# Designing a minibinder against a DUF4362 domain-containing protein

The target is a DUF4362 domain-containing protein from Bacillaceae.

Target sequence: MRYWVLLFVTICFLSACQKEDQVVSTKNEIKMGNSRIENGERLYHFSKSSADHQSDKIRITQYTKEGDPIYQDINYDGKTYKYKLDTTEDKFGVGEIRKTSCQMFHMEEKNNEMTAVLEQCGDALQIELFTLQYDSSKEGRFDFALKYGANLENVIDTNNAPMENKDKNIVLKNLVFINYQIREYEQDTCTTSKMKYDLTVWINEGKKHYKWSDCDKEEDAKDFTELAETIIQVYKNQ

Starting binder: VDDDDRYYYYRYREYYRDDNGDDDYYYDYEYYRIEGDDGEVTIKPRIVFYNKNGNFLFEVSSRIYFRKRRR

Computed backbone of the complex, before any changes:
């Protein structure tokens, strides 16, 4: 009897500690640092879960220069958003944990800014979880040329056909979310493709080039196809 | 509580040299925490990304606002 009780107590404590401190999986983590944003689109997925009253959880992690994380955890149970801020691993900051429960979540999107917000967080508290600012008018140059089609016969080229800043900002946001700064993507071996893509981006003094097709099944090709589809949609809606 | 507890700010700049050439960039990391007169706490981490010539690329931030409970 005594040994069984001790084993149960030990097991329960270990399980409770593991579950309570379990970090959200990498699929649910948005990272900011090391020169990029990782998994930024996960915010849109969380927004959809919220609108559908489906439980969901995310972590927003911001890395300092020393590699120290700052965590914002949001756990939605279908009614209430449980928020936790954890700065205890930031050696340069005031180490603290702050928790609150919020009743509302929404995303505000303007032409050059997106913000994810928790509201009704106790005594009129408001939490801006994530604000991304991107403004093509602040760039020294922002242009792109997309060729697409079975023979690359369709062309969208902002060097020759100017695009308004509001429309360029939509493209710029998607470029930021795919981490355009550190990515090159070319593949040349798909012989069965019905749709090919060739994208060049000029931003400031930089130039990036991407080449892929519809038969490429890799996640990188999916990201670039979604970017190309955004460019086409923005161009058609002018 | 002294004045150091009411205001906390740090900023530093990281410069990354790419592996082979033209993709040098840097970013400014800022962290800002202040207690207001009503005991409220504002926390604002912020990262601004620039190309190597100092041109803006994009900015990411949070703004977290709590009312501090009195003891």
């Amino acid at each position: 009897m005594r040994y069984w009780v001790l084993l149960f107590v030990t097991i329960c404590f270990l399980s409770a500690c593991q579950k309570e401190d379990q970090v959200v999986s990498t699929k649910n983590e948005i990272k900011m640092g090391n020169s990029r944003i990782e998994n930024g689109e996960r915010l849109y997925h969380f927004s959809k879960s919220s609108a559908d009253h489906q439980s969901d959880k995310i972590r927003i992690t911001q890395y300092t220069k020393e590699g120290d994380p700052i965590y914002q955890d949001i756990n939605y149970d279908g009614k209430t958003y449980k928020y936790k801020l954890d700065t205890t691993e930031d050696k340069f900051g005031v180490g603290e944990i702050r928790k609150t429960s919020c009743q509302m979540f929404h995303m505000e999107e303007k032409n050059n800014e997106m913000t994810a917000v928790l509201e009704q967080c106790g005594d009129a508290l408001q939490i801006e979880l994530f604000t991304l600012q991107y403004d093509s008018s602040k760039e020294g140059r922002f242009d792109f040329a997309l060729k697409y089609g079975a023979n690359l016969e369709n062309v969208i080229d902002t060097n020759n056909a100017p695009m308004e800043n509001k429309d360029k900002n939509i493209v710029l946001k998607n470029l930021v979310f795919i981490n355009y700064q550190i990515r090159e993507y070319e593949q040349d071996t798909c012989t069965t493709s019905k749709m090919k893509y060739d994208l060049t981006v000029w931003i400031n003094e930089g130039k990036k080039h991407y080449k892929w097709s519809d038969c490429d099944k890799e996640e990188d090709a999916k990201d670039f196809t979604e970017l190309a589809e955004t460019i086409i949609q923005v161009y058609k809606n002018q | 509580v002294d004045d150091d507890d009411r205001y906390y700010y740090y900023r530093y700049r990281e410069y990354y040299r790419d592996d082979n050439g033209d993709d040098d960039y840097y970013y400014d990391y800022e962290y800002y925490r202040i207690e207001g007169d009503d005991g409220e706490v504002t926390i604002k981490p912020r990262i601004v990304f620039y190309n190597k010539n100092g041109n803006f690329l994009f900015e990411v931030s949070s703004r977290i606002y709590f009312r501090k409970r009195r003891r």

All structures and binding effects here are computed estimates that only experiments could confirm.

## Valine 41 to tryptophan, phenylalanine 56 to methionine, glutamate 59 to aspartate, serine 62 to phenylalanine

The binder's Val41 and Phe56 rest on target Arg98 and Lys138. In its fourth strand, Glu59 pairs backbones with target Gln133, and Ser62 hydrogen-bonds to target Gln72 and Leu129.

If tested, this mutant should come out far behind the starting design, which remains the working design. No reliable complex emerges. Bulky rings may crowd the interface, but no mutation can be singled out.

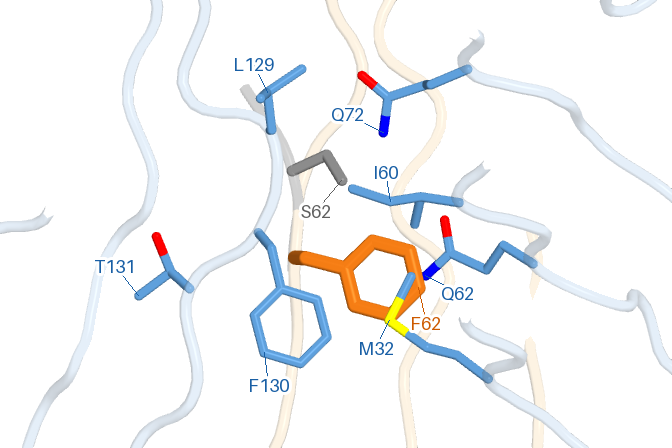
Serine 62 to phenylalanine, overlaid on the earlier pose near target Gln72 and Leu129, with the old side chain gray, the new orange and the target blue. The close-ups each come from a single predicted structure, whose polar contacts are dashed; the text goes by what most predictions agree on, which may be fewer bonds.

## Arginine 33 to glutamine, glutamate 59 to glutamine, tyrosine 65 to glutamate

Arg33, in the binder's second strand, touches target Val94 and forms a salt bridge with Glu96. Binder Glu59 and Tyr65 lie against target Gln133 and Leu125.

This mutant is predicted to perform worse than the working design. Gln59 adds a hydrogen bond to target Gln133, and Glu65 pairs backbones with target Leu125 and Gln126. These gains may not offset the lost salt bridge, ring packing and contacts elsewhere.

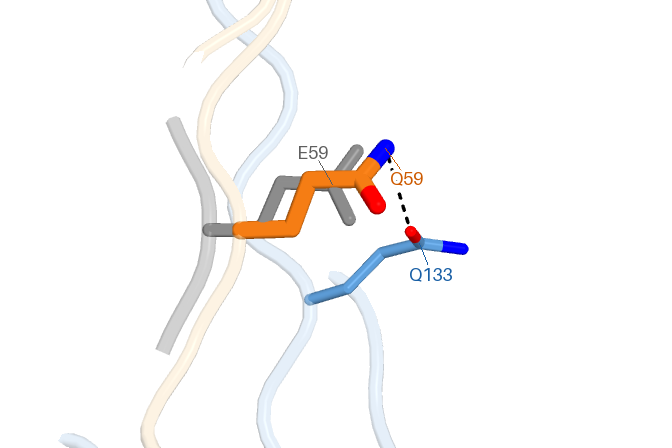
Glutamate 59 to glutamine, beside target Gln133.

## Tyrosine 12 to arginine, asparagine 53 to threonine, phenylalanine 58 to leucine

The binder's first-strand Tyr12 covers target Thr64 and Lys65, and its loop residue Asn53 hydrogen-bonds to Glu205. Its fourth-strand Phe58 nestles among target Ile37, Leu132, Val176 and Gln181.

The mutant loses heavily on predicted affinity, and its placement is uncertain. Leucine may underfill the largely hydrophobic site around Phe58.

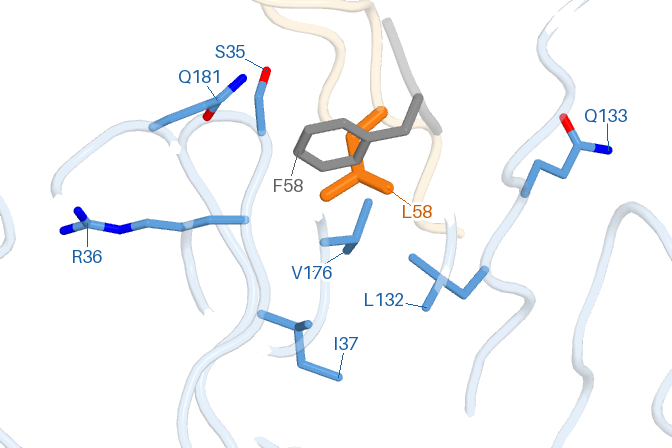
Phenylalanine 58 to leucine, among target Ile37, Leu132 and Val176.

## Tyrosine 16 to phenylalanine, glutamate 59 to aspartate, arginine 63 to lysine, arginine 67 to tyrosine

Binder Tyr16 and Arg67 touch target Ser35 and Asp123, while Glu59 and Arg63 pair backbones with target Gln133 and Glu128.

These mutations sharply reduce modelled binding, leaving no dependable pose. Three are conservative, and the contacts do not explain so large a drop.

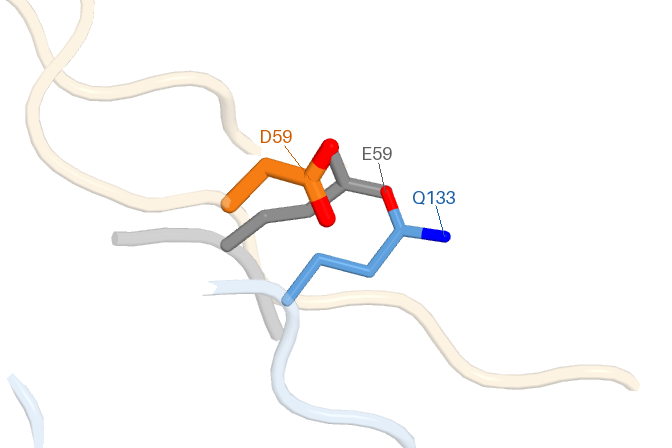
Glutamate 59 to aspartate, beside target Gln133.

## Tyrosine 8 to lysine, proline 45 to serine, serine 61 to methionine

The binder's first-strand Tyr8 spreads over the target's Phe92–Val94 loop and hydrogen-bonds to its backbone. Binder Pro45 touches target Gln62, and Ser61 pairs backbones with Thr131.

All told, the mutant is expected to bind more weakly. Ser45 hydrogen-bonds to target Gln62 and Met61 adds packing on Thr131, but Lys8 touches only Phe92. The loop probably suits a broad ring better than a flexible chain.

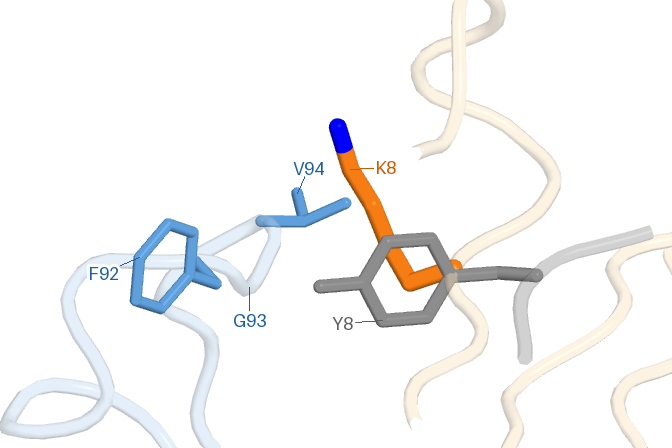
Tyrosine 8 to lysine, against target Phe92, Gly93 and Val94.

## Tyrosine 8 to tryptophan, tyrosine 16 to serine, serine 61 to phenylalanine

Binder Tyr8, Tyr16 and Ser61 meet the target's Phe92 loop, Ser35 and Thr131, respectively.

In a test, this mutant should fall far behind the working design. It finds no convincing pose. Tryptophan keeps a ring at position 8 but lacks the hydroxyl, although either companion mutation could be responsible.

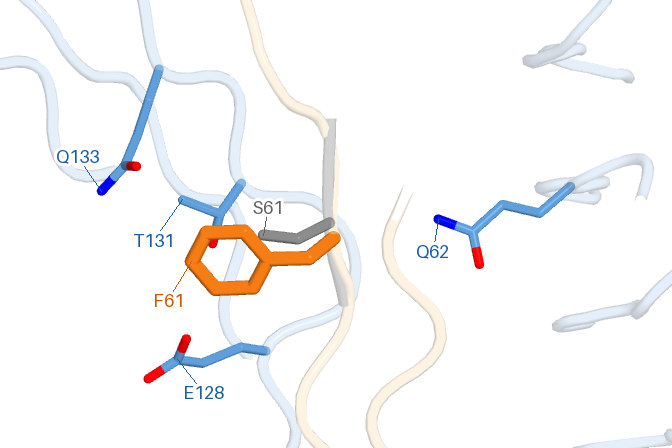
Serine 61 to phenylalanine, near target Thr131 and Gln133.

## Tyrosine 10 to glutamate, aspartate 23 to asparagine, tyrosine 27 to phenylalanine

The binder's first-strand Tyr10 rests on target Phe92, and its loop residue Asp23 forms a salt bridge with Lys208. Its second-strand Tyr27 grazes target Asn34 and Ser35.

This mutant is predicted to perform better and becomes the working design. Glu10 only brushes target Phe92 and Asn23 has no lasting partner, but Phe27 packs against target Lys65. Binder Tyr25 and Phe49 gain contacts with target Asn34 and Gly33. A closer fit there may outweigh the losses.

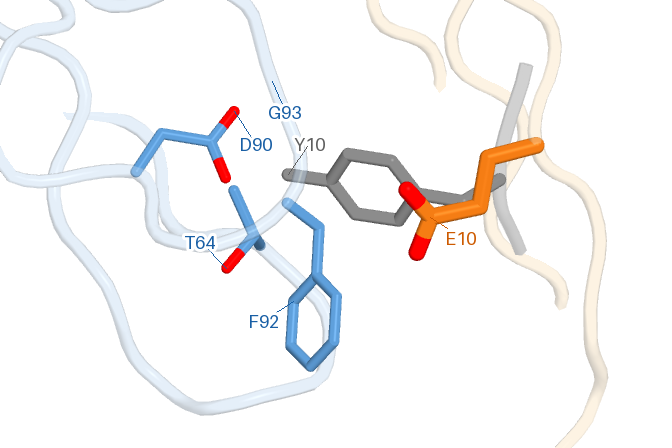
Tyrosine 10 to glutamate, near target Thr64 and Phe92.

## Glutamate 59 to lysine, phenylalanine 66 to tyrosine

Binder Glu59 pairs with target Gln133. Phe66, ending the binder's fourth strand, sits among target Tyr83, Arg98, Thr100, Asp123 and Ala124.

The mutant loses badly on computed affinity and has no well-defined placement. The pocket may not accommodate a hydroxyl, or the charge reversal may be to blame.

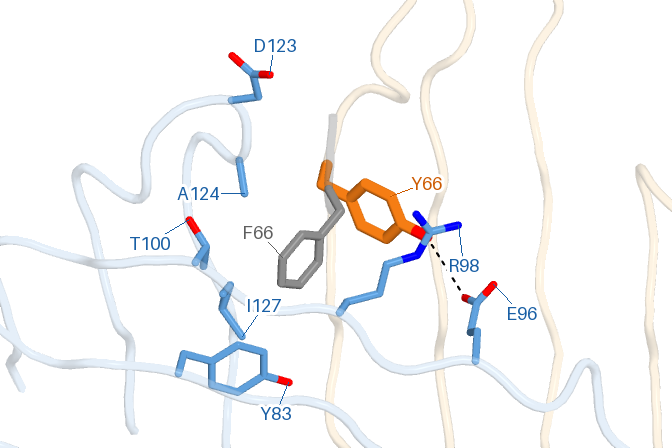
Phenylalanine 66 to tyrosine, among target Tyr83, Arg98 and Thr100.

## Phenylalanine 56 to arginine, phenylalanine 58 to glutamine, phenylalanine 66 to alanine, arginine 69 to glutamine

Binder Phe56 lies against target Tyr134 and Lys138, Phe58 and Phe66 occupy their pockets, and Arg69 grazes target Arg98.

Modelled binding falls steeply, with no trustworthy complex. Removing three rings at once probably sacrifices too much hydrophobic packing.

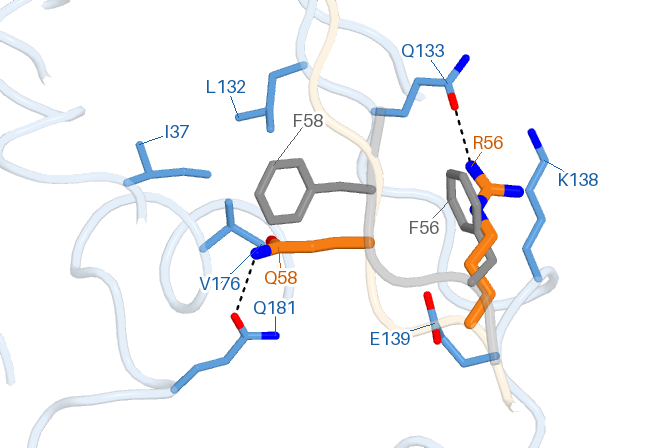
Phenylalanine 58 to glutamine and phenylalanine 56 to arginine, near target Leu132, Lys138 and Val176.

## Arginine 33 to valine, glycine 39 to alanine, phenylalanine 58 to leucine

Binder Arg33 bridges to target Glu96, third-strand Gly39 has no stable partner, and Phe58 contacts target Ser35–Ile37, Leu132 and Val176.

Overall, the mutant is expected to bind far more weakly, and its pose is unresolved. Leu58 again accompanies a large loss, suggesting without proving that the ring matters.

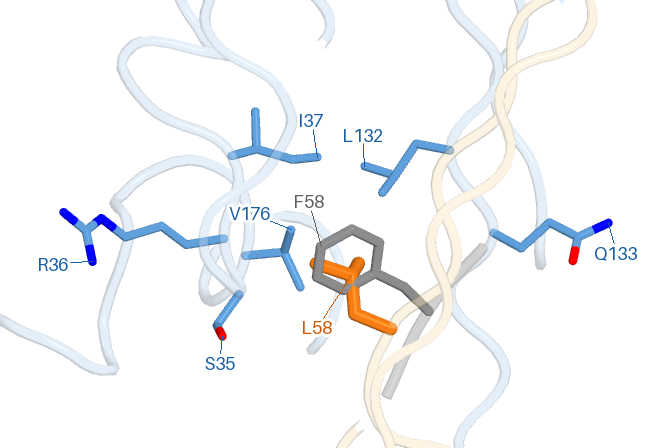
Phenylalanine 58 to leucine, near target Ile37, Leu132 and Val176.

## Valine 41 to leucine, phenylalanine 56 to tyrosine, arginine 67 to tryptophan

The binder's third-strand Val41 touches target Arg98. In binder loops, Phe56 meets target Tyr134 and Lys138, and Arg67 pairs backbones with Asp123.

If tested, this mutant should trail the working design by a wide margin. No credible pose appears. Arginine may suit the neighboring acidic Asp123 better than either aromatic replacement tried.

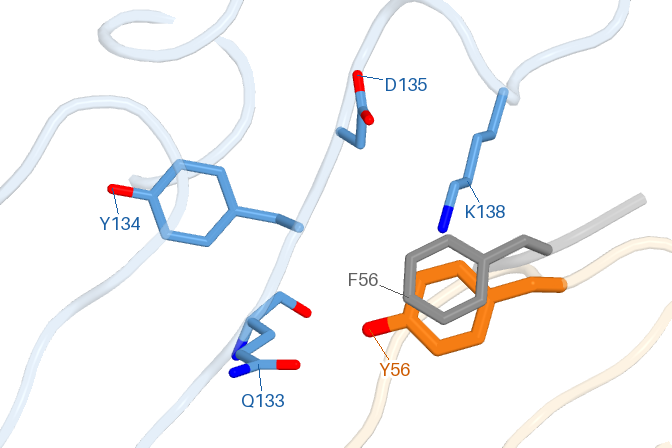
Phenylalanine 56 to tyrosine, overlaid on the earlier pose near target Tyr134 and Lys138.

## Tyrosine 29 to glutamine, asparagine 53 to glutamine, serine 62 to arginine, arginine 70 to glutamine

Binder Tyr29 covers target Thr64 and Lys65, and Asn53 hydrogen-bonds to Glu205. Binder Ser62 hydrogen-bonds to target Gln62 and Leu129, while Arg70 forms a salt bridge with Asp123.

The mutant is predicted to perform far worse, without settling into a clear pose. Crowding at position 62 and the lost salt bridge are plausible causes.

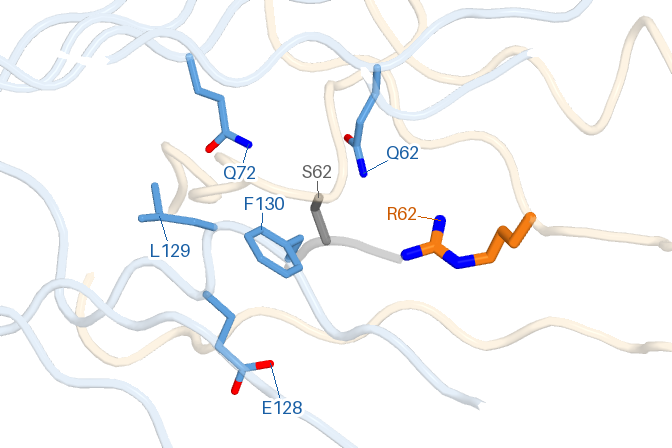
Serine 62 to arginine, overlaid on the earlier pose near target Gln62, Gln72 and Leu129.

## Tyrosine 29 to lysine, proline 45 to threonine

The binder's second-strand Tyr29 rests on target Thr64 and Lys65, while its third-strand Pro45 only skims target Gln62.

The mutant wins on predicted affinity and becomes the working design. The pose shifts: Lys29 hydrogen-bonds to the backbone of target Tyr63, and Thr45 touches target Met32 and hydrogen-bonds to Gln62. Binder Tyr8 and Glu10 now reach target Thr64. The new bonds may help, as may threonine's greater suitability for a strand, though the two mutations cannot be separated.

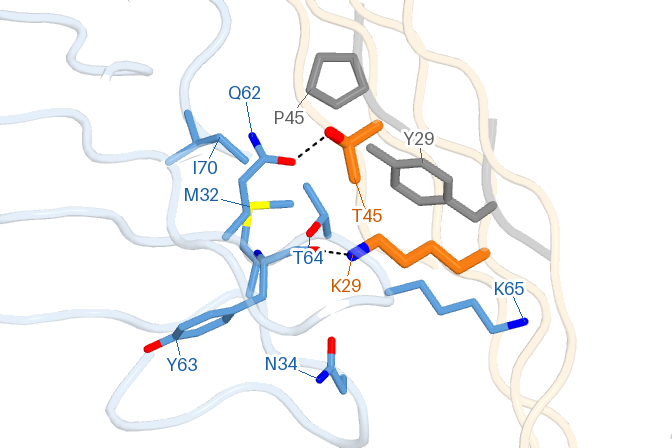
Tyrosine 29 to lysine and proline 45 to threonine, near target Met32, Gln62 and Tyr63.

## Serine 61 to histidine, serine 62 to tyrosine, arginine 63 to tyrosine, tyrosine 65 to leucine

In the binder's fourth strand, Ser61, Arg63 and Tyr65 pair backbones with target Thr131, Glu128 and Leu125–Gln126. Binder Ser62 touches target Met32.

These mutations greatly reduce computed binding, and no reliable arrangement remains. Three consecutive rings may obstruct the strand pairing.

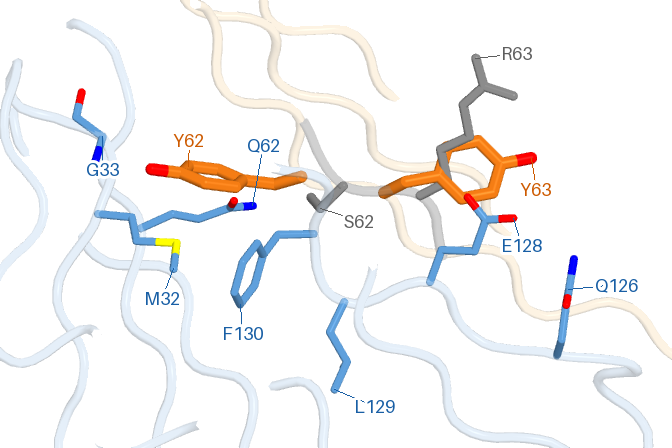
Serine 62 and arginine 63 to tyrosine, near target Met32, Gln126 and Glu128.

## Tyrosine 16 to isoleucine, serine 62 to threonine, isoleucine 64 to tyrosine

Binder Tyr16 and Ser62 touch target Ser35 and Met32, and fourth-strand Ile64 lies against target Gln72 and Leu85.

Taken together, the mutations are expected to weaken binding greatly. Yet Ile16 still touches target Ser35, Thr62 adds Leu129 and a hydrogen bond to Gln62, and Tyr64 meets Leu85 and Ile127. Binder Tyr8 and Asn23 lose some packing, but the contacts hardly explain the drop.

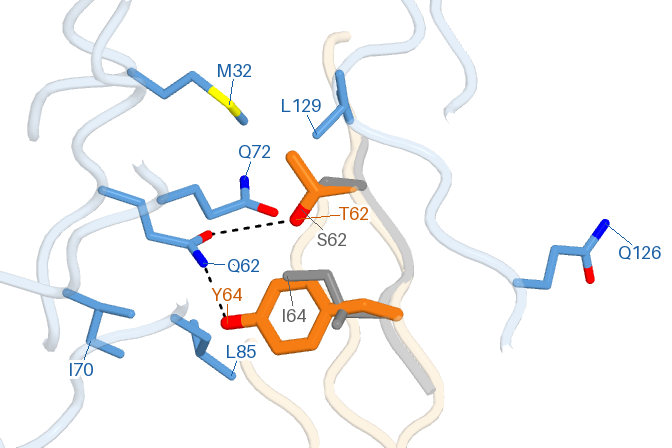
Serine 62 to threonine and isoleucine 64 to tyrosine, near target Met32, Gln62 and Leu85.

## Glycine 21 to proline, tyrosine 25 to phenylalanine, arginine 33 to glutamine, valine 41 to leucine

The binder's loop residue Gly21 has no steady partner, and Tyr25 hydrogen-bonds to target Ser35 and touches Gln181. Binder Arg33 now bridges to target Asp90, while Val41 grazes Leu85 and Arg98.

If tested, this mutant should come out ahead, so it becomes the working design. Phe25 packs against target Gln181 and Ile182, Gln33 hydrogen-bonds to Asp90 and Val94, and the longer Leu41 reaches Val94 and Arg98. Pro21 stays clear of the target but may stiffen its loop. Gln33 and Leu41 both appeared in poorer mutants, so their value probably depends on context.

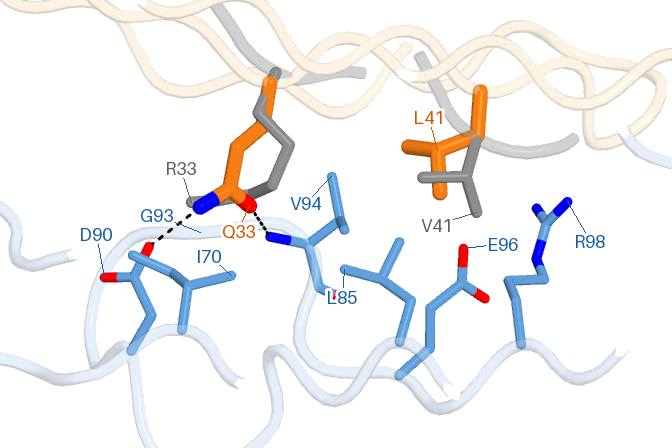
Arginine 33 to glutamine and valine 41 to leucine, near target Asp90, Val94 and Arg98.

## What this target wants from a binder

This last mutant is the best design, with a confidently modelled interface and far stronger predicted binding than the start. It carries forward Glu10, Pro21, Asn23, Phe25, Phe27, Lys29, Gln33, Leu41 and Thr45.

Final binder: VDDDDRYYYERYREYYRDDNPDNDFYFDKEYYQIEGDDGELTIKTRIVFYNKNGNFLFEVSSRIYFRKRRR

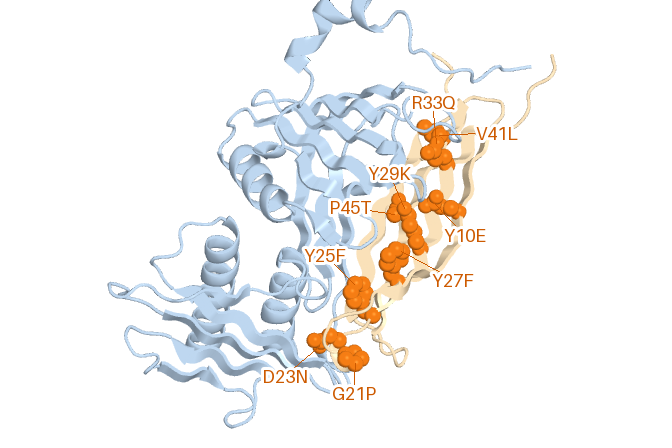
The final complex, with the target pale blue, the binder pale orange and the mutated side chains as orange spheres.

The predictions favor preserving the binder's fourth strand, which pairs with the target's backbone between Leu125 and Gln133. They favor phenylalanine at 58 and 66 to fill the pockets by target Leu132 and Tyr83, a small serine at 62 and isoleucine at 64. Nearby Phe56 and Arg67, and Tyr8 on the target's Phe92 loop, also appear worth keeping.

The modelled gains come from the first three strands and an adjoining loop. Hydrogen-bonding side chains at 29, 33 and 45 suit target Tyr63, Asp90 and Gln62, while hydrophobic ones at 25, 27 and 41 cover target Ile182, Asn34 and Val94.

The predictions discourage adding bulk along the paired strand or replacing its phenylalanines. Because every mutant combines mutations, these preferences remain inferences about individual positions.